# Sequence changes in a minibinder directed at a LytTR-type domain

The binder covers a largely β-stranded surface on an HTH LytTR-type domain-containing protein from Bacillales. Part of this surface presents aromatic and aliphatic side chains, while an adjoining region presents lysine, histidine and arginine. The 88-residue minibinder meets the first part mainly with two strands and a loop, and the second mainly with its first two helices.

Target sequence: MNLIAQHPYIKVEKKVEGLSQVVIEIDRVIYLYQDKVVTQHREFPIQIVRDFSFREIANEGGMLYLHSTRGVFAYTVKTSPEAFISAYKSHFK

Starting binder sequence: RILTPEELEKAVAQSLVEQGEGKEELVEDMLDNMKIPGRGYVHAMYVNGELVVVPLTLEEMIELVKKYAPNDPRAKVMLKVLERKLNQ

In silico complex, binder last:
């Protein structure tokens, strides 16, 4: 199974420490393979993946959208996923 | 055609319960992915073939699921997770 591309995304979690709340970011990765896209909790057969797009929000970060026949899935990214998106498009489009 | 507010609210509720698939792990994953650091939750979905991005609070998600998906078996799991997150 050959990995074509990958990109980091994050989970944002609040934790209570004493009388205050602390926001933490847990690192995760979205992987693009020849036959599927894999995230922490989901696998998408490549046949249902239609496209990826990126909405920049701040400082090169934003939302990476996976467009599928099962709907749109969002991933919070801290760096531009344009290389990941370009790899998808060059291999499947 | 522009959706009425009620039509949009129903679409949001349906989209949330569908994406969570009635499974706690997938509802948690969905909520984690909707959260923007330093901001609230944002849900992306298709409405009539167009991408719609909707800002939501946990309270709004609970109210919409209760109002528009009360008989969907997936809604029980969705509400359980939402209410737990609200109380954290």
């Amino acid at each position: 199974m050959n990995l074509i591309a990958q990109h980091p995304y994050i989970k944002v979690e609040k934790k209570v420490e004493g009388l205050s709340q602390v926001v933490i970011e847990i690192d995760r990765v979205i992987y693009l393979y020849q036959d599927k896209v894999v995230t922490q909790h989901r696998e998408f057969p490549i046949q249902i993946v239609r496209d990826f797009s990126f909405r920049e929000i701040a400082n090169e970060g934003g939302m990476l959208y996976l467009h599928s026949t099962r709907g749109v899935f969002a991933y919070t990214v801290k760096t531009s996923p344009e290389a990941f998106i370009s790899a998808y498009k060059s291999h499947f489009k | 055609r522009i959706l009425t507010p009620e039509e949009l609210e129903k679409a949001v509720a349906q989209s949330l319960v569908e994406q969570g698939e009635g499974k706690e792990e997938l509802v948690e994953d969905m909520l984690d992915n909707m959260k923007i650091p330093g901001r609230g939750y944002v849900h992306a979905m298709y409405v009539n073939g167009e991408l719609v991005v909707v800002p939501l609070t946990l309270e709004e998600m609970i109210e919409l699921v209760k109002k528009y998906a009360p008989n969907d078996p997936r809604a029980k799991v969705m509400l359980k997770v939402l209410e737990r997150k609200l109380n954290q």

All structures and changes in binding described here are computational predictions, not experimental observations. Each design is compared with the parent sequence, the best design up to that point, and its mutations are carried forward only where stated. Mutated residues always belong to the binder.

1. The first design has glutamate in place of Lys10, a residue of helix 1 with no lasting contact with the target. Predicted binding is essentially unchanged. The glutamate also stays clear of the target, which probably explains why reversing the charge matters so little.

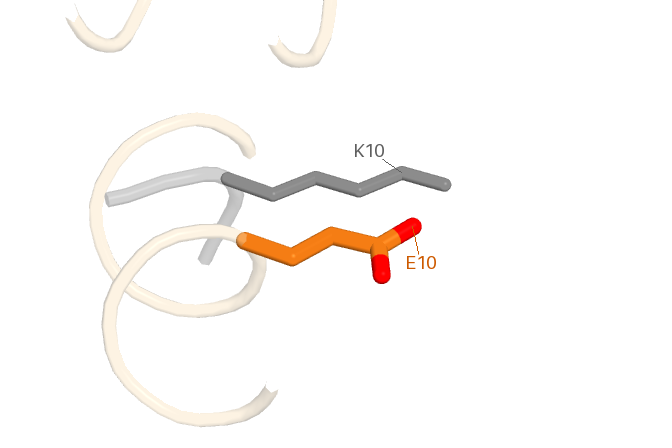
Glutamate (orange) in place of Lys10 (gray), with no target residue, blue in other close-ups, near enough to be drawn. These views use one predicted model apiece and draw its polar contacts as dashes; the text goes by what most predictions agree on, which may be fewer bonds.

2. Alanine in place of Leu26 is combined with lysine in place of Ile36. Leu26, in helix 2, rests against target Arg42 and hydrogen-bonds to it through the backbone, while the loop residue Ile36 lies against target Ile57 and Met63. The result is a far poorer predicted binder, with no reliably modelled binding position. Both mutations plausibly remove nonpolar packing, but their effects cannot be separated.

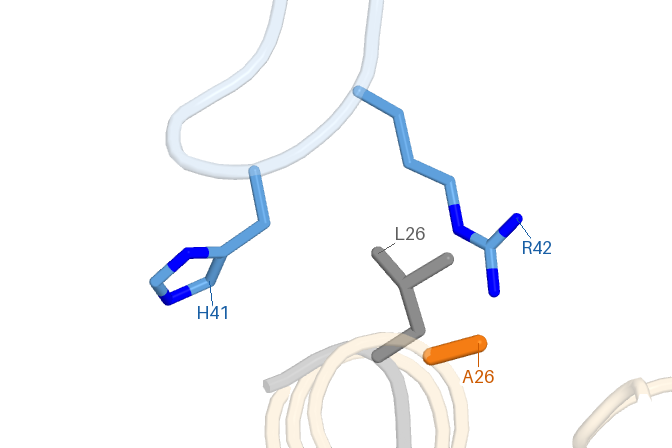
Alanine in place of Leu26, beside target His41 and Arg42.

3. Phenylalanine stands in place of Ala44, whose methyl group on strand 1 meets target Tyr65 and Val72. The predicted effect is negative. The binder's placement becomes uncertain, perhaps because a space that suits a methyl group cannot hold an aromatic ring.

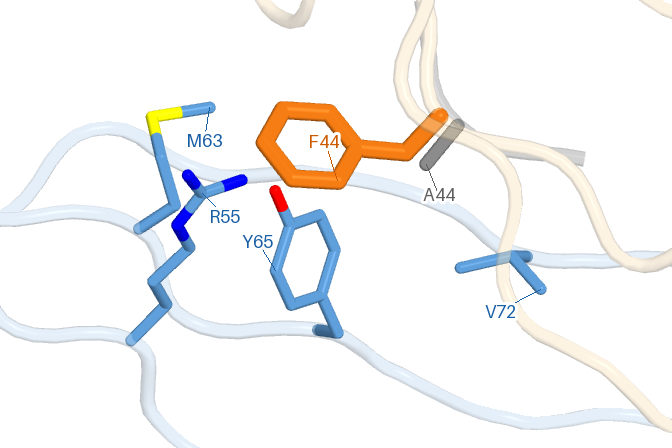
Phenylalanine in place of Ala44, laid onto the parent's pose, with target Arg55, Met63, Tyr65 and Val72.

4. Helix 1 receives aspartate in place of Gln19. The glutamine hydrogen-bonds to the backbone of target Val72 and lies against target Phe73, while its own backbone bonds to target Arg42. This design is a much poorer predicted binder and yields no dependable complex. Aspartate is probably too short for the site, and it cannot donate a hydrogen bond to a backbone carbonyl.

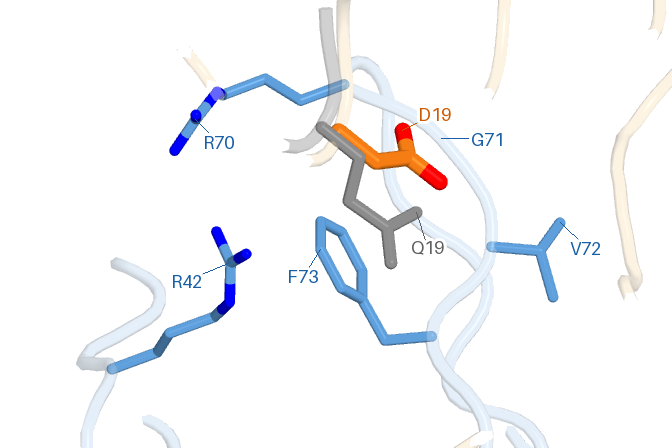
Aspartate in place of Gln19, near target Arg42, Val72 and Phe73.

5. This design pairs lysine in place of Arg39 with tyrosine in place of Leu51. The loop residue Arg39 only grazes target Ile57, whereas Leu51, on strand 2, sits against target His67 and Val72. The predicted effect is neutral. Tyr51 keeps the leucine's partners and Lys39 makes no persistent contact, while binder Asn33, Ile36 and Pro37 each lose some packing. Position 51 therefore appears able to accommodate a larger side chain.

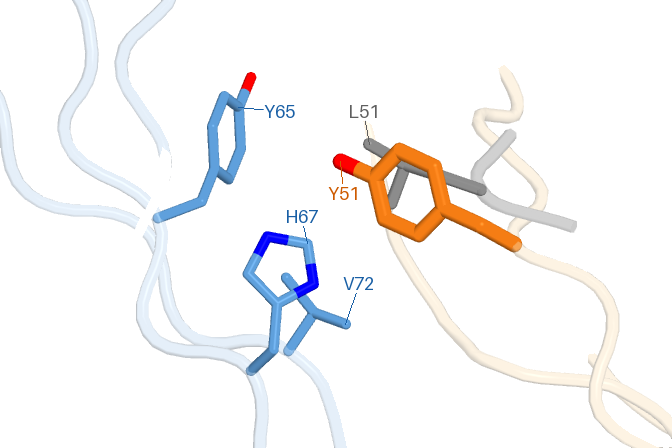
Tyrosine in place of Leu51, with target Tyr65, His67 and Val72.

6. Serine is put in place of Glu28, a helix 2 residue that does not consistently touch the target. The design is a poorer predicted binder, and its bound arrangement is uncertain. Contacts do not explain this, although serine favors helices less than glutamate and might unsettle a helix that carries much of the interface.

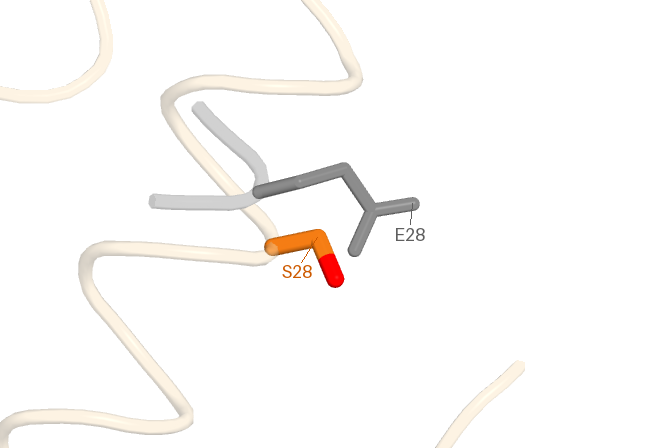
Serine in place of Glu28, with no target residue close enough to be drawn.

7. Strand 1 takes glutamine in place of Val42, which has no stable contact with the target. The predicted effect is strongly positive, and this design becomes the parent sequence. Gln42 hydrogen-bonds to target Arg55, suggesting that a longer, polar side chain reaches a partner unavailable to valine. Shifts in packing may also contribute: binder Tyr46 gains target Gly71 and binder Leu51 gains target Tyr65, while binder Asn33 and Pro37 lose packing against target Ala74 and Thr76, respectively.

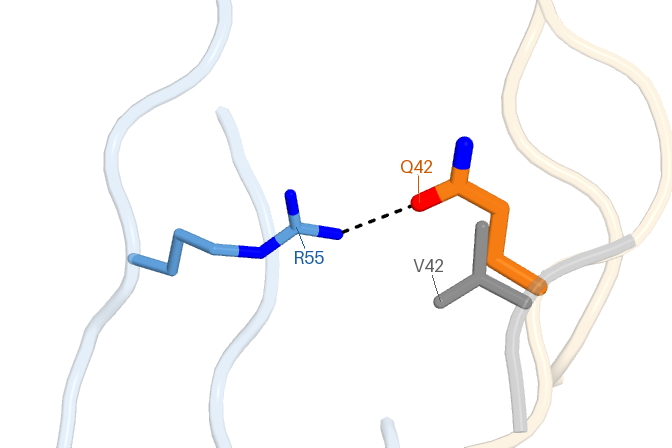
Glutamine in place of Val42, with target Arg55.

8. Arginine is introduced in place of Lys35, a loop residue that lies against target Val12 and bonds through its backbone to target Thr76. Predicted binding stays about level. Arg35 preserves these contacts and also touches target Lys14, where the closeness of like charges may cancel any benefit from the extra packing.

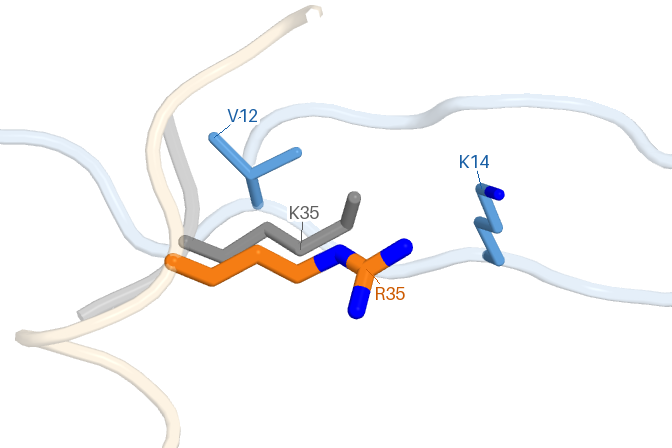
Arginine in place of Lys35, with target Val12 and Lys14.

9. The mutation here is isoleucine in place of Leu26, the residue packed against and backbone-bonded to target Arg42. The predicted effect is strongly negative. Ile26 only brushes target His41 and Arg42. Since these side chains are similarly hydrophobic, shape is the likely cause: isoleucine branches nearer the backbone and seems unable to fill the same space.

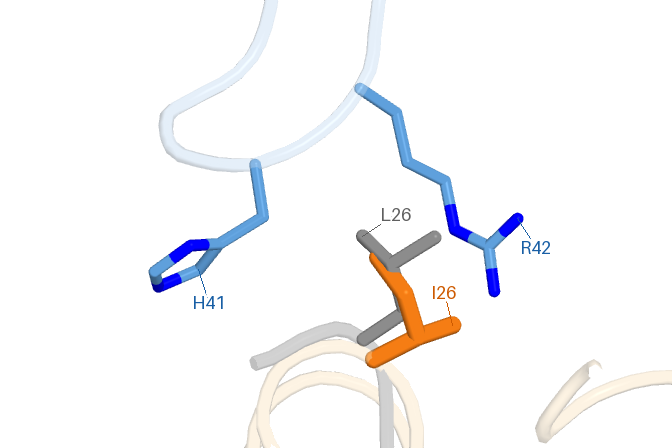
Isoleucine in place of Leu26, with target His41 and Arg42.

10. Proline in place of Leu26 accompanies glutamine in place of Met30. Both original residues lie in helix 2 and meet target Arg42, the leucine closely and the methionine only marginally. A far poorer predicted binder results, and no trustworthy complex emerges. Proline may distort the helix as well as remove the leucine's packing, though the glutamine could share responsibility.

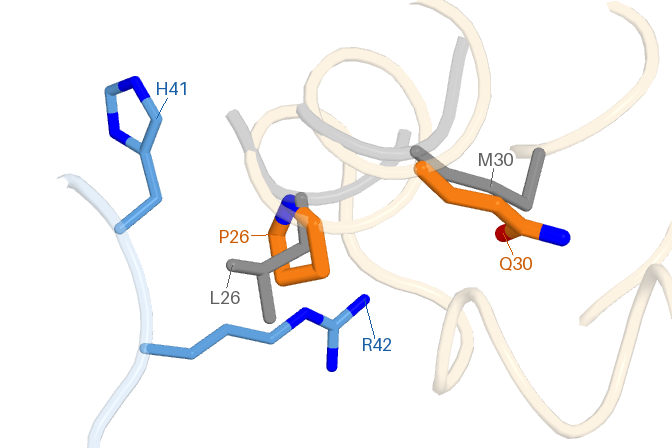
Proline in place of Leu26 and glutamine in place of Met30, with target His41 and Arg42.

11. Lysine in place of Leu26 again changes the side chain that rests on target Arg42. The design is a much poorer predicted binder, with no well-defined position on the target. Lysine probably fails to reproduce leucine's fit, and it would also bring a positive charge near the arginine.

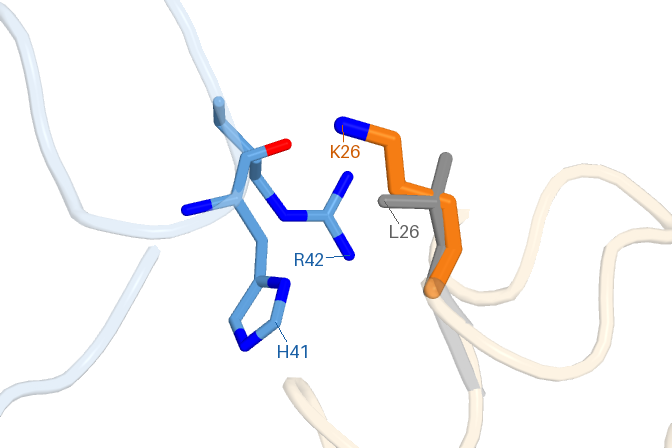
Lysine in place of Leu26, laid onto the parent's pose, with target His41 and Arg42.

12. Helix 2 carries glutamate in place of Asp32, which touches target Lys11 and forms a salt bridge with it. The effect on predicted binding is negative. Glu32 retains these interactions, but binder Gln42 loses its hydrogen bond to target Arg55. The longer side chain may shift how the binder sits, although its own contacts offer no explanation.

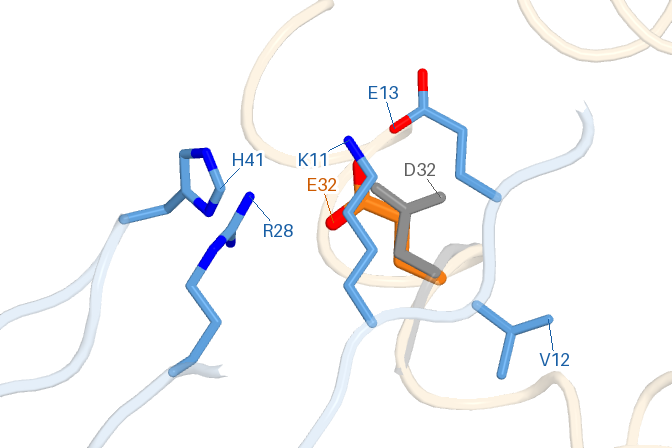
Glutamate in place of Asp32, near target Lys11, Val12 and Glu13.

13. Methionine appears in place of Leu51, which in the current parent sequence contacts target Tyr65 and Val72. This is a better predicted binder, and the mutation is carried forward. Met51 keeps those partners and also reaches target His67, so its flexible, unbranched chain may follow the surface more closely. The bond between binder Gln42 and target Arg55 disappears here too, which suggests that it is not indispensable.

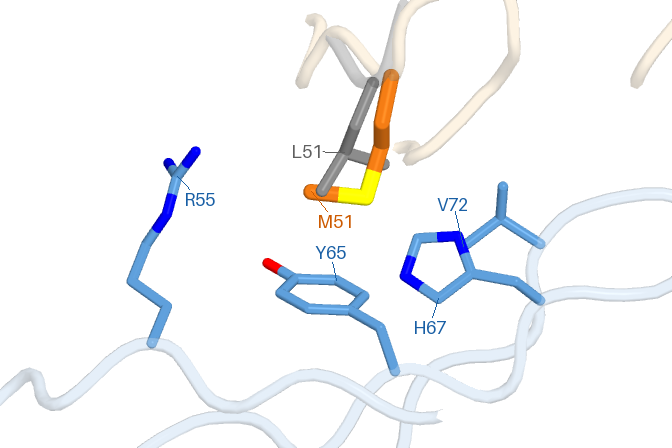
Methionine in place of Leu51, with target Arg55, Tyr65, His67 and Val72.

14. Phenylalanine in place of His43, on strand 1, comes with glutamate in place of Pro55, on strand 2. Neither original residue is in sustained contact with the target. The predicted effect is positive, and both mutations enter the parent sequence. The new residues make no lasting contact either, but the interactions of helix 2 change. Binder Asp29 moves its salt bridge from target Arg42 to target Lys11, and binder Asp32 pairs backbone to backbone with target Val12 while nearing the like charge of target Glu13. Binder Leu26 loses its packing against target His41 and its backbone bond to target Arg42. An indirect effect through the binder's fold is plausible, but neither mutation can be credited alone.

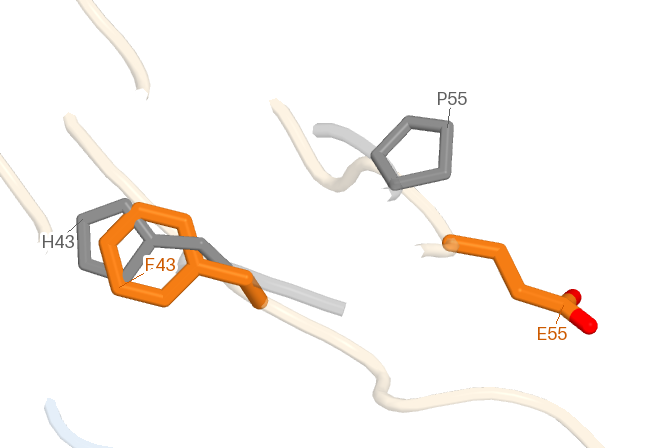
Phenylalanine in place of His43 and glutamate in place of Pro55, with no target residue close enough to be drawn.

15. Glutamate is set in place of Tyr46, a strand 1 residue that hydrogen-bonds to target His67 and covers target Gly71 and Val72. The outcome is a far poorer predicted binder. Glu46 forms a salt bridge with target Arg50, but the tyrosine's contacts are gone, as are the bond from binder Asn33 to target Lys11 and the packing of binder Met51 against target Val72. An ion pair apparently cannot make up for the aromatic ring and its hydroxyl.

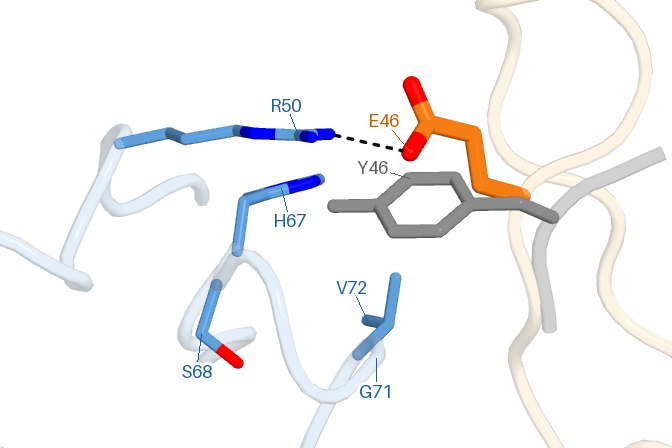
Glutamate in place of Tyr46, near target Arg50, His67, Gly71 and Val72.

16. This design contains tyrosine in place of Asn33 and asparagine in place of Met51. From helix 2, Asn33 hydrogen-bonds to target Lys11, lies against target Tyr75 and makes backbone hydrogen bonds with target Thr76; Met51 spans target Tyr65, His67 and Val72. The predicted effect is sharply negative, and the complex cannot be modelled with confidence. Tyrosine may crowd a closely bonded site, and asparagine may be too short and polar to replace methionine, but neither effect is isolated.

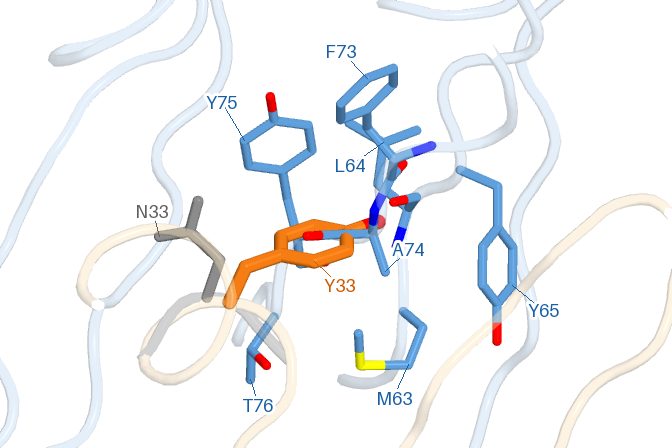
Tyrosine in place of Asn33, laid onto the parent's pose, near target Ala74, Tyr75 and Thr76.

17. Lysine in place of Leu26 recurs, now in a parent sequence where the leucine's only interaction is packing against target Arg42. It gives a poorer predicted binder. Lys26 still lies against the arginine and adds a hydrogen bond to the backbone of target His41, but repulsion between the positive charges and the loss of leucine's shape probably outweigh that bond.

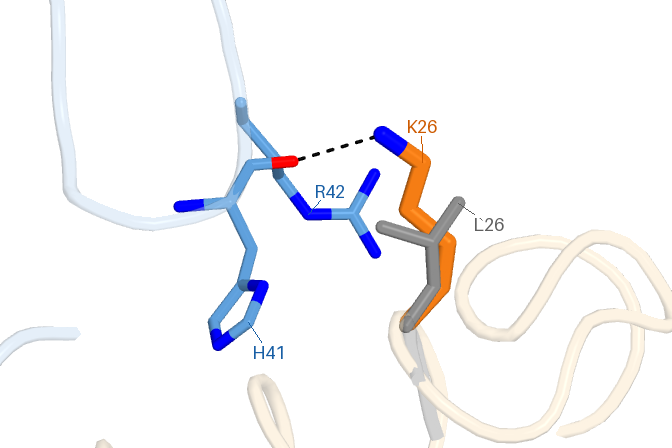
Lysine in place of Leu26, beside target His41 and Arg42.

18. Glutamate in place of Leu26 puts an acidic side chain where the leucine meets target Arg42. The predicted effect is large and negative. Glu26 forms no salt bridge and only skims target His41 and Arg42. Binder Gln19 and Glu21 lose their bonds to that arginine, and Gln19 also leaves target Phe73, although binder Asn33 and Val53 gain packing against target Tyr9 and Arg55, respectively. The site seems to depend on leucine's nonpolar fit more than on charge complementarity.

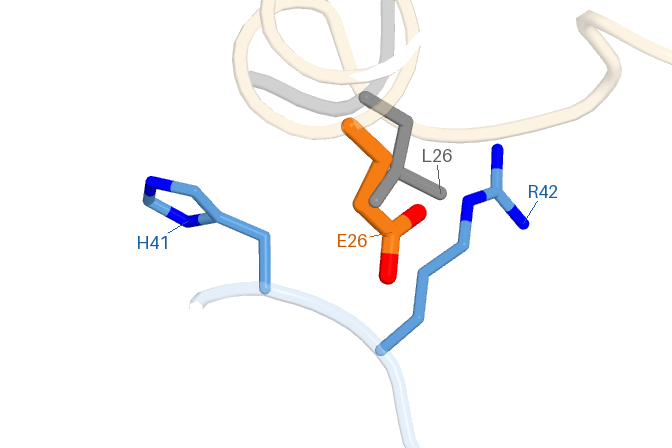
Glutamate in place of Leu26, with target His41 and Arg42.

19. Arginine in place of Gln19 is joined by aspartate in place of Gln42. In the parent sequence, Gln19 engages target Arg42, Val72 and Phe73, and Gln42 rests against target Met63. Predicted binding is about the same. Arg19 reproduces the glutamine's contacts, consistent with a need for a long hydrogen-bond donor. Asp42 stays against target Met63 and adds a salt bridge to target Arg55 and a hydrogen bond to target Tyr65. These gains may be offset by lost packing of binder Ile36, Met51 and Val53 against target Met63, Val72 and Tyr65, respectively.

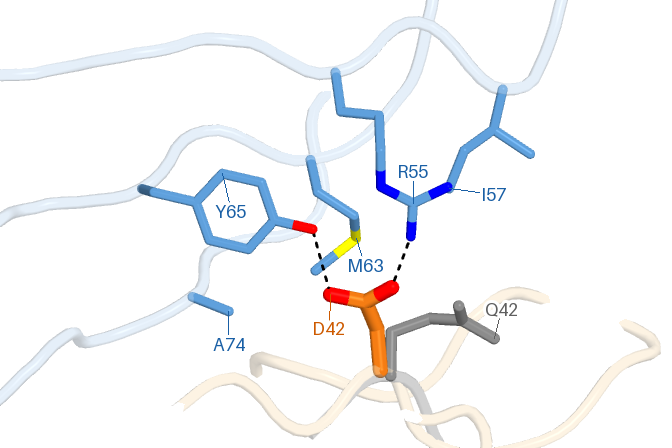
Aspartate in place of Gln42, near target Arg55, Met63 and Tyr65.

Design 14 is the best overall. It carries glutamine in place of Val42, phenylalanine in place of His43, methionine in place of Leu51 and glutamate in place of Pro55. It is a far better predicted binder than the starting design, and its interface is modelled with confidence.

Final binder sequence: RILTPEELEKAVAQSLVEQGEGKEELVEDMLDNMKIPGRGYQFAMYVNGEMVVVELTLEEMIELVKKYAPNDPRAKVMLKVLERKLNQ

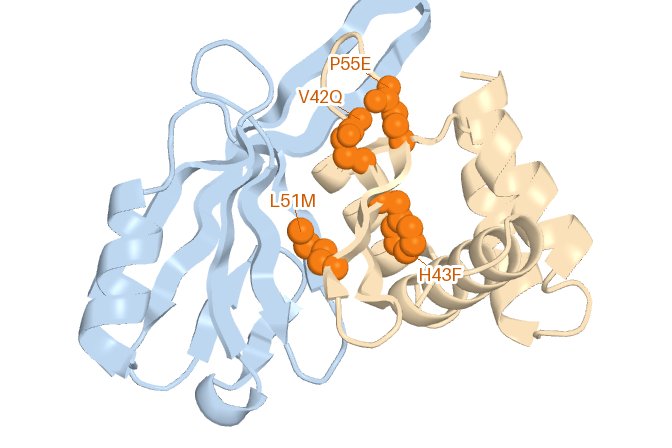
The whole final complex, with the target in pale blue, the binder in pale orange and the side chains that differ from the start as orange spheres.

On the binder's helical side, the predictions favor leucine at position 26, against target Arg42, and a long hydrogen-bond donor at position 19, reaching the backbone of target Val72. Aspartate is preferred to glutamate at position 32, beside target Lys11. The best design also retains Asn33, bonded to target Thr76, and Ile36, against target Ile57 and Met63, although neither is varied alone.

On the binder's strands, the predictions favor a small residue at position 44, tyrosine at 46 and a flexible, nonpolar methionine at 51, which together cover target Tyr65, His67 and Val72. Position 42 does better with a polar side chain such as glutamine, within reach of target Arg55 and Met63. Phe43 and Glu55 are favored as a pair, apparently through an indirect effect.

The predictions argue against charge or β-branching at binder position 26, a short acidic residue at 19, serine at 28, a bulky ring at 44 and glutamate at 46. Although this surface offers several basic residues, adding an acidic partner brings no predicted gain in the designs where existing packing is lost with it.